Swapping side chains on a nanobody against the methyltransferase RlmH

The target is ribosomal RNA large subunit methyltransferase H (RlmH), a bacterial enzyme that methylates ribosomal RNA. The site is a mostly helical patch where hydrophobic and acidic side chains sit close together. All structures and binding effects here were predicted by computer, not measured.

Target sequence: MKLTLLQIGKTKDKWLLEGISEYRKRISAFAKFDIIELPDESIKHSGNAESVKAKEASTILKYIKPEDYVILLDEQGEQKNSLEFADFLISLSERKNVVFITGGVFGVDKSIRQRANSILSLSKFTFTHRLVRLILCEQIYRALTIINNRNYHK

Starting nanobody, 122 residues: QVQLQESGGGLVQAGGSLRLSCAASGNSFSLKALGWYRQAPGKEREFVAGISAIGRTKYADSVKGRFTISRDNAKNTVYLQMNSLKPEDTAVYYCAVDRGGTKWTVGNVDYWGQGTQVTVSS

Structure prediction before any mutation:
Amino acid sequence: MKLTLLQIGKTKDKWLLEGISEYRKRISAFAKFDIIELPDESIKHSGNAESVKAKEASTILKYIKPEDYVILLDEQGEQKNSLEFADFLISLSERKNVVFITGGVFGVDKSIRQRANSILSLSKFTFTHRLVRLILCEQIYRALTIINNRNYHK
Amino acid sequence: QVQLQESGGGLVQAGGSLRLSCAASGNSFSLKALGWYRQAPGKEREFVAGISAIGRTKYADSVKGRFTISRDNAKNTVYLQMNSLKPEDTAVYYCAVDRGGTKWTVGNVDYWGQGTQVTVSS
Repeated sequence: MKLTLLQIGKTKDKWLLEGISEYRKRISAFAKFDIIELPDESIKHSGNAESVKAKEASTILKYIKPEDYVILLDEQGEQKNSLEFADFLISLSERKNVVFITGGVFGVDKSIRQRANSILSLSKFTFTHRLVRLILCEQIYRALTIINNRNYHK
Repeated sequence: QVQLQESGGGLVQAGGSLRLSCAASGNSFSLKALGWYRQAPGKEREFVAGISAIGRTKYADSVKGRFTISRDNAKNTVYLQMNSLKPEDTAVYYCAVDRGGTKWTVGNVDYWGQGTQVTVSS
């Protein structure tokens, strides 16, 4: 199984980088996991949030291949508990590439929602876009431990 | 490609029990979600019970508390224990591989078994 996190912007906070690095290392025992940082768009150059989202979507869509299974992280998506998420990931085990997308500061353009094969919400709570990256990495690791019958989830 | 072989059907009196088995051929059984569906004469095929790859179960409301689904990954087999059988449980029972183990609909089934008849007499 190959998993990719496609994120808009860099994670610059040292404590987030350390946490993401830890879960990336743990995930590597079960799956190939790549994190791809795409350029974010400055509101100063684009003028408004919708223009920022549109340019970021253009960049995302150029990176995504037609055969990729795309999971968009979005507050309006379907919520899953940890067991449901594990079943969801294992159902994708025969896919060549599973791509998680986290948007930029303003979220994502509708074209990304239209491309997504699934739209997932991590929580009814709102998190910063950079913190979502760490939470997602931990949740991916948790799901993989459930799939592989490891003593992490409980 | 997966082949599914049901067994254990038959005639039983109301209140009785049957245990259906479904042996699966092919690779990656432990990664598959499997379920039981049934079709009574003149009716559409309907979901009965499902078990996901990680062992989560779901039951149709009409069978909750009476039927139990289980799996044995070492034997590539899924089971349906049917207790307190009623005449309305009379149907052909089909083993199925479900695409994701989350929706449990006929449209999400990748492979069907041949079916086994269950007849519950009063």

Numbering is sequential along each chain, not an antibody scheme. At the start, the nanobody's CDR1 placed Leu31 on the target's Ile90 and paired Lys32 with Glu94, while CDR2 lay against the target's Leu83, Asp87, Ile90 and Ile147. Each variant was built on the best design so far, the working design, and compared with it. All swaps were in the nanobody.

S52H/I54K/R56N changed CDR2, where Ser52 hydrogen-bonded to the target's Asp87, Ile54 rested on Leu83, Asp87 and Ile147, and Arg56 lay on Leu83 and salt-bridged Asp87. The swaps greatly weakened predicted binding. No reliable pose emerged, perhaps because both polar partners of Asp87 were replaced while a charge arrived on a greasy surface.

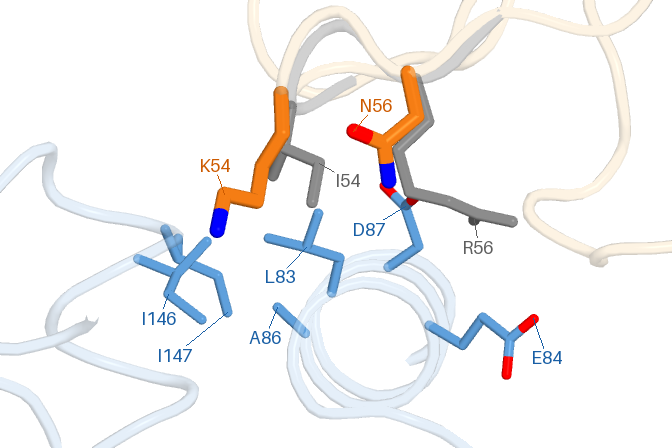
I54K and R56N laid onto the earlier pose near the target's Leu83, Asp87 and Ile147, with old side chains gray, new ones orange and target residues blue. Only one of the repeated predictions is pictured each time, with dashes for its possible hydrogen bonds; the discussion ignores those that don't recur across predictions.

L31R/I54V/R56Y/N108G replaced Leu31 on the target's Ile90, the same Ile54 and Arg56, and CDR3's Asn108, which had no steady contact. In terms of binding, this presumably made the nanobody far inferior to the working design. It could not be placed with confidence. Valine reaches less far than isoleucine and tyrosine cannot form a salt bridge, so either may have contributed.

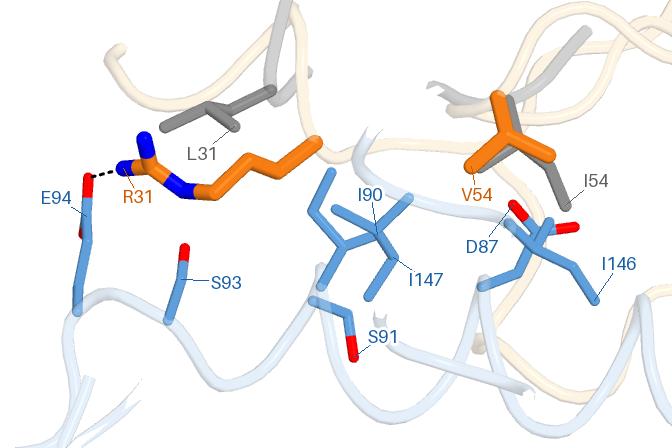
I54V and L31R near the target's Asp87, Ile90, Glu94 and Ile147.

S28R/L31K/I54L involved CDR1's Ser28, which had no regular partner, plus Leu31 and Ile54 again. With these swaps, binding was likely to be better, and this became the working design. Arg28 reached the target's Glu94, and Lys31 kept the Ile90 contact, as lysine's long hydrocarbon stem allows. Leu54 traded Leu83 and Ile147 for Ala86, Ile90 and Ile146, stayed on Asp87 and added a backbone hydrogen bond to it. Leucine branches farther from the backbone than isoleucine and may have seated better, though the credit could not be divided.

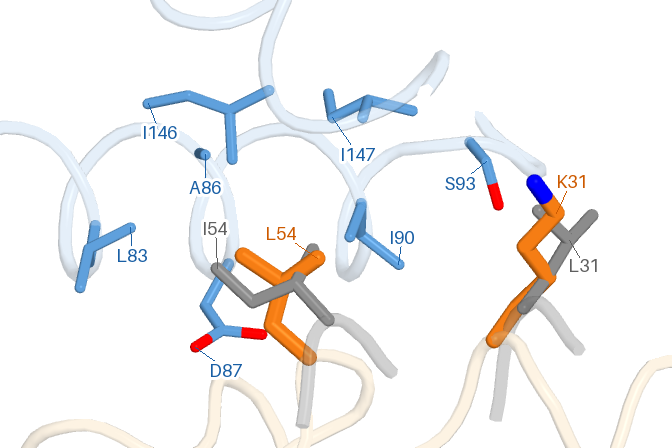
I54L and L31K with the target's Ala86, Asp87, Ile90 and Ile146.

L54G/R99Q/T102D/K103V altered that leucine and three CDR3 residues: Arg99 grazed the target's Ser91, Thr102 rested on Glu84, and Lys103 salt-bridged Glu78. Predicted binding afterwards was sharply reduced, with no trustworthy pose. Glycine would leave the hydrophobic patch uncovered, and Asp102 would bring like charges together at Glu84, both plausible costs.

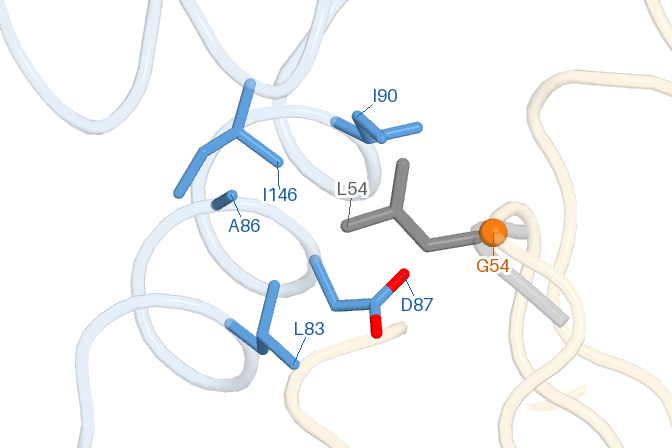
L54G laid onto the earlier pose by the target's Ala86, Ile90 and Ile146.

K32R/L54R/R56L took Lys32 from its salt bridge with the target's Glu94, Leu54 from its patch, and Arg56 from Leu83, Glu84 and Asp87. Grafting these onto the working design greatly loosened its modelled grip. No dependable complex formed. CDR2 still held a leucine and an arginine at these positions, but in reverse order, which suggested that the placement of charge mattered.

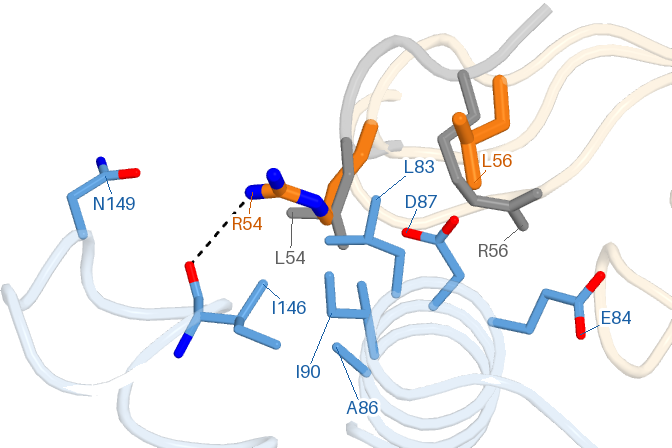
L54R and R56L near the target's Leu83, Asp87, Ile90 and Ile146.

G100D gave a side chain to CDR3's Gly100, which only brushed the target's Asp87 and Ser91. Think of it as a predicted upgrade to binding, and it was carried forward. Asp100 packed against the target's Phe88, and nearby Thr102 gained a hydrogen bond to Lys80. Replacing flexible glycine may have steadied the loop, and the negative charge may have suited Lys80, although no salt bridge appeared.

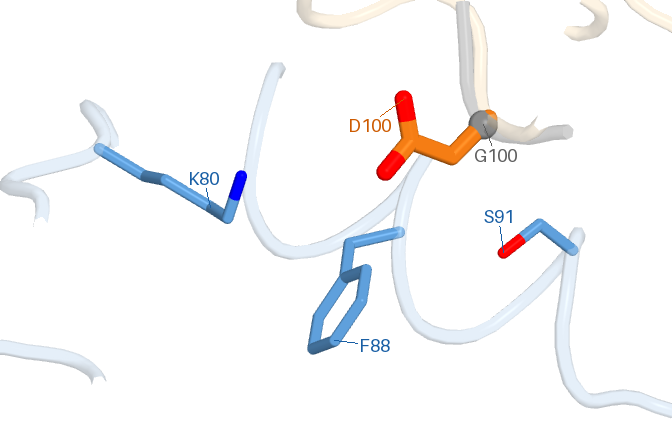
G100D with the target's Lys80, Phe88 and Ser91.

D100Y put an aromatic ring in place of the aspartate on the target's Phe88. It weakened predicted binding. Tyr100 kept the Phe88 contact and hydrogen-bonded to the target's Tyr69, but the bond from Thr102 to Lys80 disappeared. The bulkier residue may have shifted the loop, at a cost the new bond did not repay.

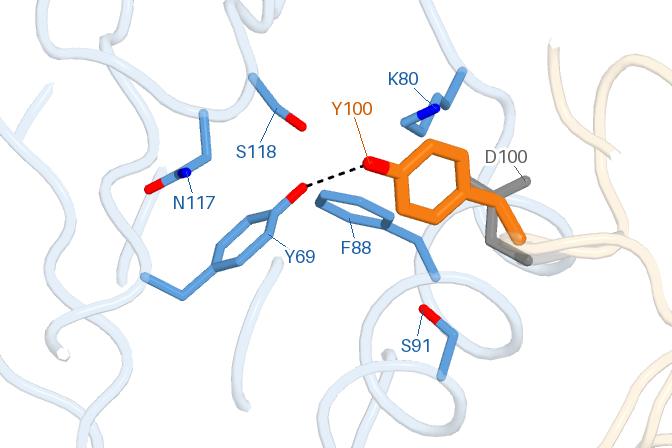
D100Y among the target's Tyr69, Lys80 and Phe88.

L54R alone replaced the leucine lying on the target's Ala86, Asp87, Ile90 and Ile146. For binding, this presumably left the nanobody far inferior to the working design. No credible pose remained, so this swap by itself could have accounted for the K32R/L54R/R56L result. Despite the adjacent Asp87, the spot apparently called for a hydrophobic side chain over a positive one.

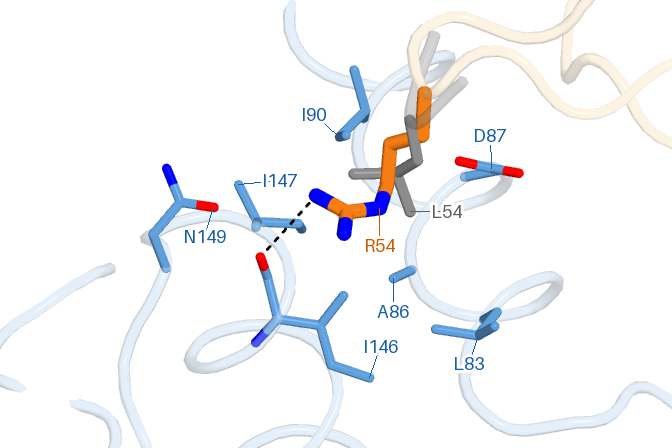
L54R by the target's Ala86, Asp87, Ile90 and Ile146.

R28T/D100P/K103R changed Arg28, which by then hydrogen-bonded to the target's Ser93 and salt-bridged Glu94, along with Asp100 on Phe88 and Lys103 on Glu78. With these swaps, binding was likely to be much poorer. Thr28 hydrogen-bonded to Glu94, Lys32 regained a salt bridge there, Arg103 held Glu78, and Pro100 moved to the target's Leu92. However, three links vanished: Ala53's backbone bond to Asp87, Leu54's contact with Ile146, and Thr102's bond to Lys80. Losses in the unedited CDR2 suggested that the whole nanobody had shifted, possibly because proline reshaped CDR3.

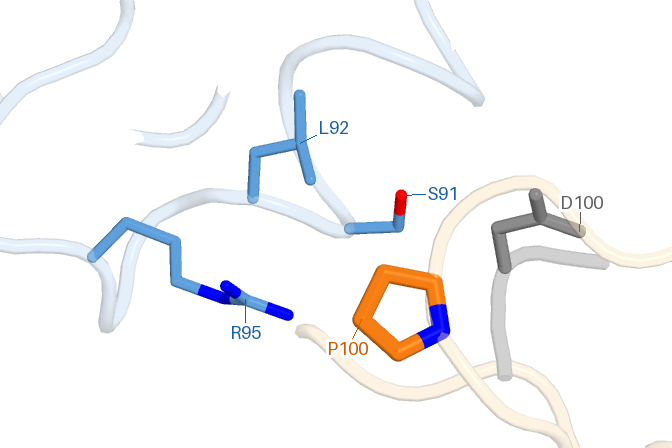
D100P near the target's Ser91, Leu92 and Arg95, with the old binder laid onto the new pose.

R99H swapped the CDR3 arginine that just skimmed the target's Ser91. Binding was reduced, tentatively, in the model, and the variant was set aside. His99 made only glancing contact with the target's Tyr69 and Ser91, so the contacts did not explain the drop.

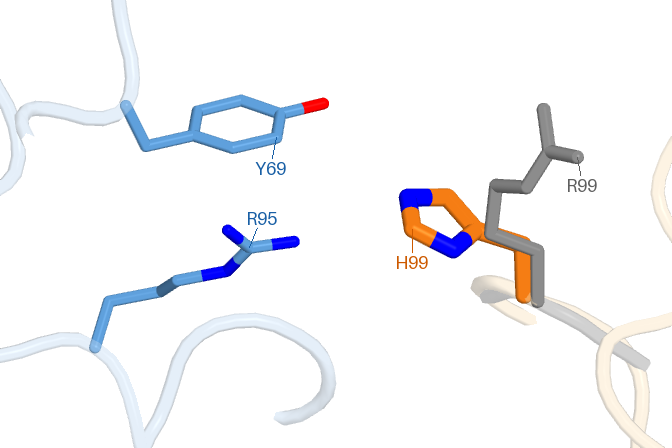
R99H with the target's Tyr69 and Arg95.

R56Y exchanged the arginine that lay along the target's Leu83 and Glu84 and salt-bridged Asp87. Grafting it onto the working design loosened the predicted grip severely. Tyr56 kept only Leu83, and Leu54 lost the target's Ile146, though Lys32 again paired with Glu94. The ring could stand in for arginine's hydrocarbon stem but not its charge, which probably helped hold CDR2 in place.

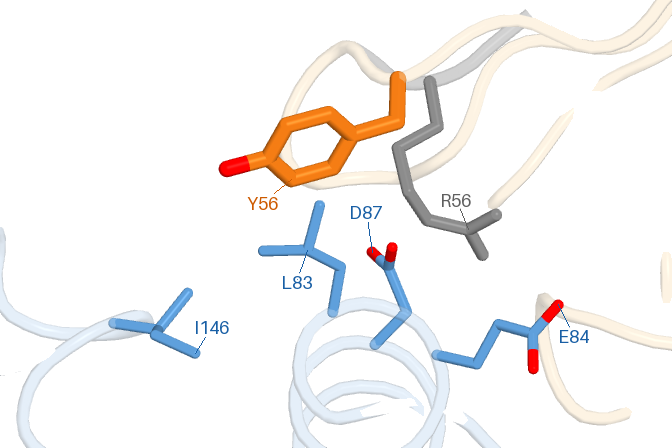
R56Y with the target's Leu83, Glu84, Asp87 and Ile146.

R28L/A53G/R56I/R99N replaced Arg28 at the target's Ser93 and Glu94, Ala53 on Asp87 and Ile90, Arg56 at Asp87, and the lightly touching Arg99. Think of this as a major downgrade to predicted binding. No convincing pose was found. Stripping three arginines from a binder facing acidic residues was a likely cause, and Gly53 also lacked the methyl group to cover Ile90.

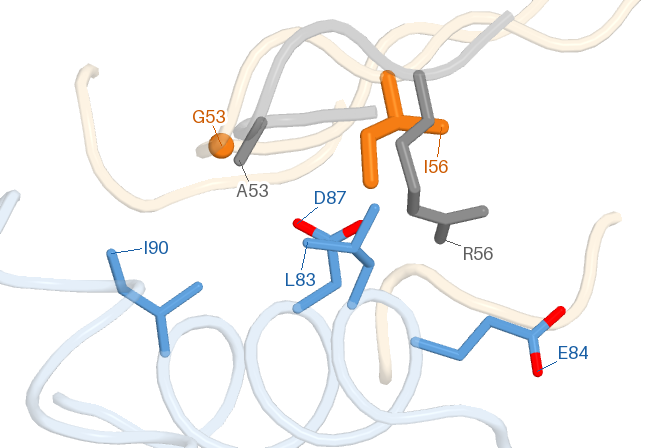
R56I and A53G near the target's Leu83, Glu84, Asp87 and Ile90.

R28Q/L54Y/R99L/K103R changed the partners of the target's Glu94 and Glu78, the leucine on Ile90 and Ile146, and Arg99 beside Ser91. It weakened computed binding drastically, leaving the pose uncertain. Tyrosine may have been too large for the leucine's place, but the other swaps could have shared the blame.

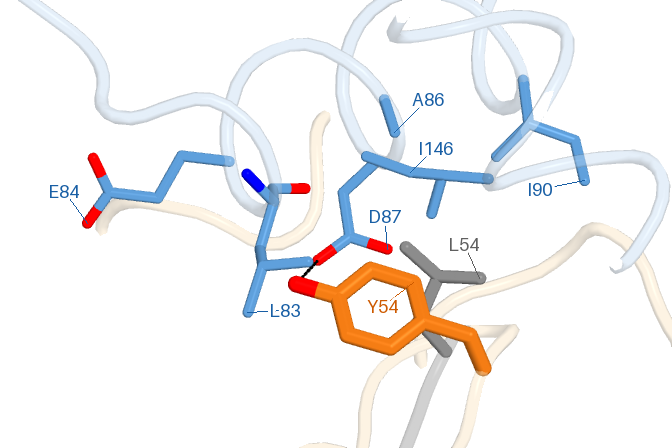
L54Y by the target's Ala86, Asp87, Ile90 and Ile146.

R28K/R56P/D100S altered Arg28 at the target's Glu94, Arg56 at Asp87 and Asp100 at Phe88. As a binder, the variant was presumably far inferior to the working design. It had no well-defined pose. Lys28 preserved a charge, whereas Pro56 removed one and constrained the backbone, making it the leading suspect given the R56Y result.

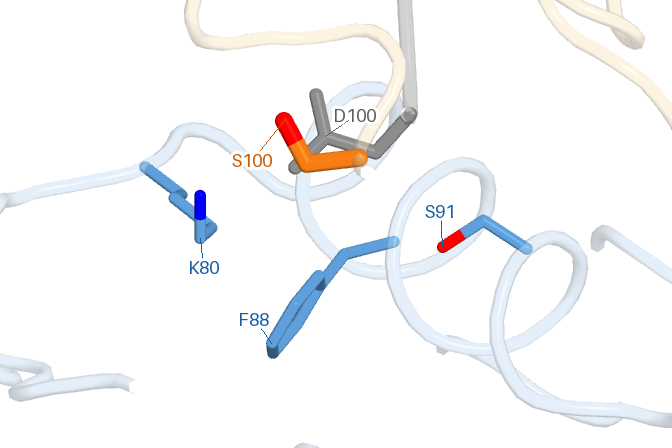
D100S with the target's Lys80, Phe88 and Ser91.

K32L/T102N/K103N/G107E covered Lys32 and Gly107, neither in steady contact at this stage, Thr102 on the target's Lys80 and Glu84, and Lys103 paired with Glu78. With these swaps, binding was likely to be better, and the variant became the working design. Asn102 stayed on Glu84 and hydrogen-bonded to its backbone instead of to Lys80. Leu32, Asn103 and Glu107 made no lasting contact, so the Glu78 salt bridge was gone. The amide of Asn102 may have anchored CDR3 better, but no variant tested it alone.

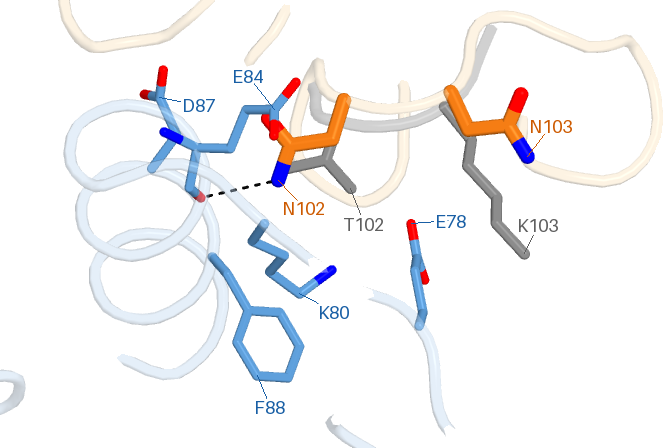
T102N and K103N near the target's Glu78, Lys80 and Glu84.

S52N/L54Y/R99K/D100K replaced Ser52, bonded to the target's Asp87, Leu54 on its patch, Arg99 beside Ser91, and Asp100, now only brushing Lys80, Asp87, Phe88 and Ser91. Modelled binding afterwards was heavily reduced, and no secure pose appeared. Larger residues at 52 and 54 may have crowded CDR2, and Lys100 may have repelled the target's Lys80.

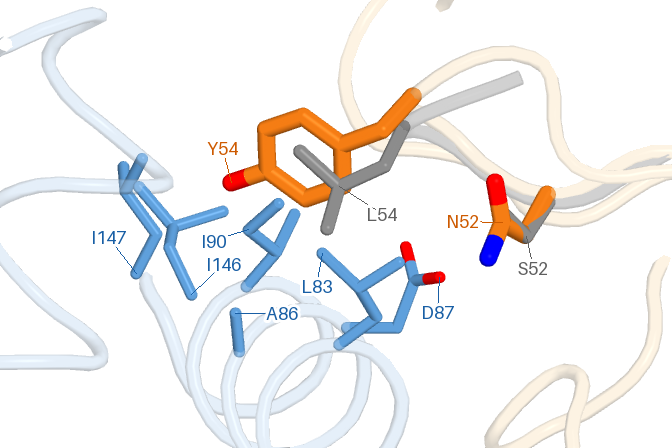
L54Y and S52N laid onto the earlier pose near the target's Asp87, Ile90 and Ile146.

The best design overall carried S28R/L31K/K32L/I54L/G100D/T102N/K103N/G107E. It had a confidently modelled interface and was predicted to bind far better than the start.

Final sequence: QVQLQESGGGLVQAGGSLRLSCAASGNRFSKLALGWYRQAPGKEREFVAGISALGRTKYADSVKGRFTISRDNAKNTVYLQMNSLKPEDTAVYYCAVDRDGNNWTVENVDYWGQGTQVTVSS

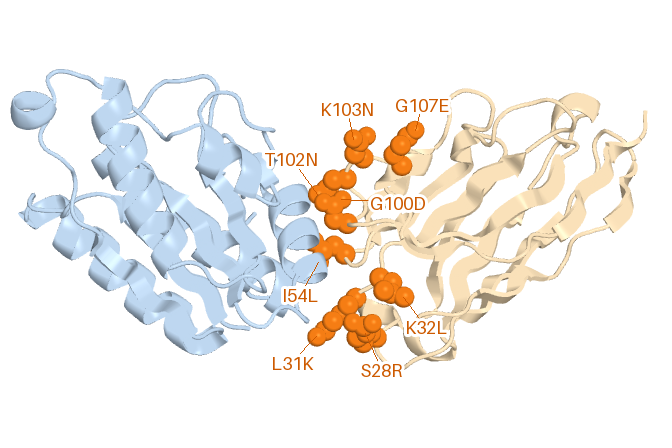
The whole final complex, with the target pale blue, the nanobody pale orange and side chains that differ from the start as orange spheres.

The predictions favored a CDR2 built around the target's Asp87, with hydrogen bonds from Ser52 and the backbone at Ala53 and Leu54, and a salt bridge from Arg56. Position 54 suited a medium aliphatic residue, with leucine covering the target's Ala86, Ile90 and Ile146. Around that core, the favored design had long basic side chains at 28 and 31, lying on the target's Glu94 and Ile90, and small polar ones in CDR3: aspartate at 100 and asparagine at 102, the latter against Glu84. The salt bridges from Lys32 and Lys103 appeared dispensable.

On single-swap evidence, the predictions argued most strongly against arginine at 54 and against trading Arg56 for tyrosine, and also against tyrosine at 100 and histidine at 99. Every variant that removed Arg56, or put anything but leucine or isoleucine at 54, was predicted to bind far worse, though most carried other swaps too.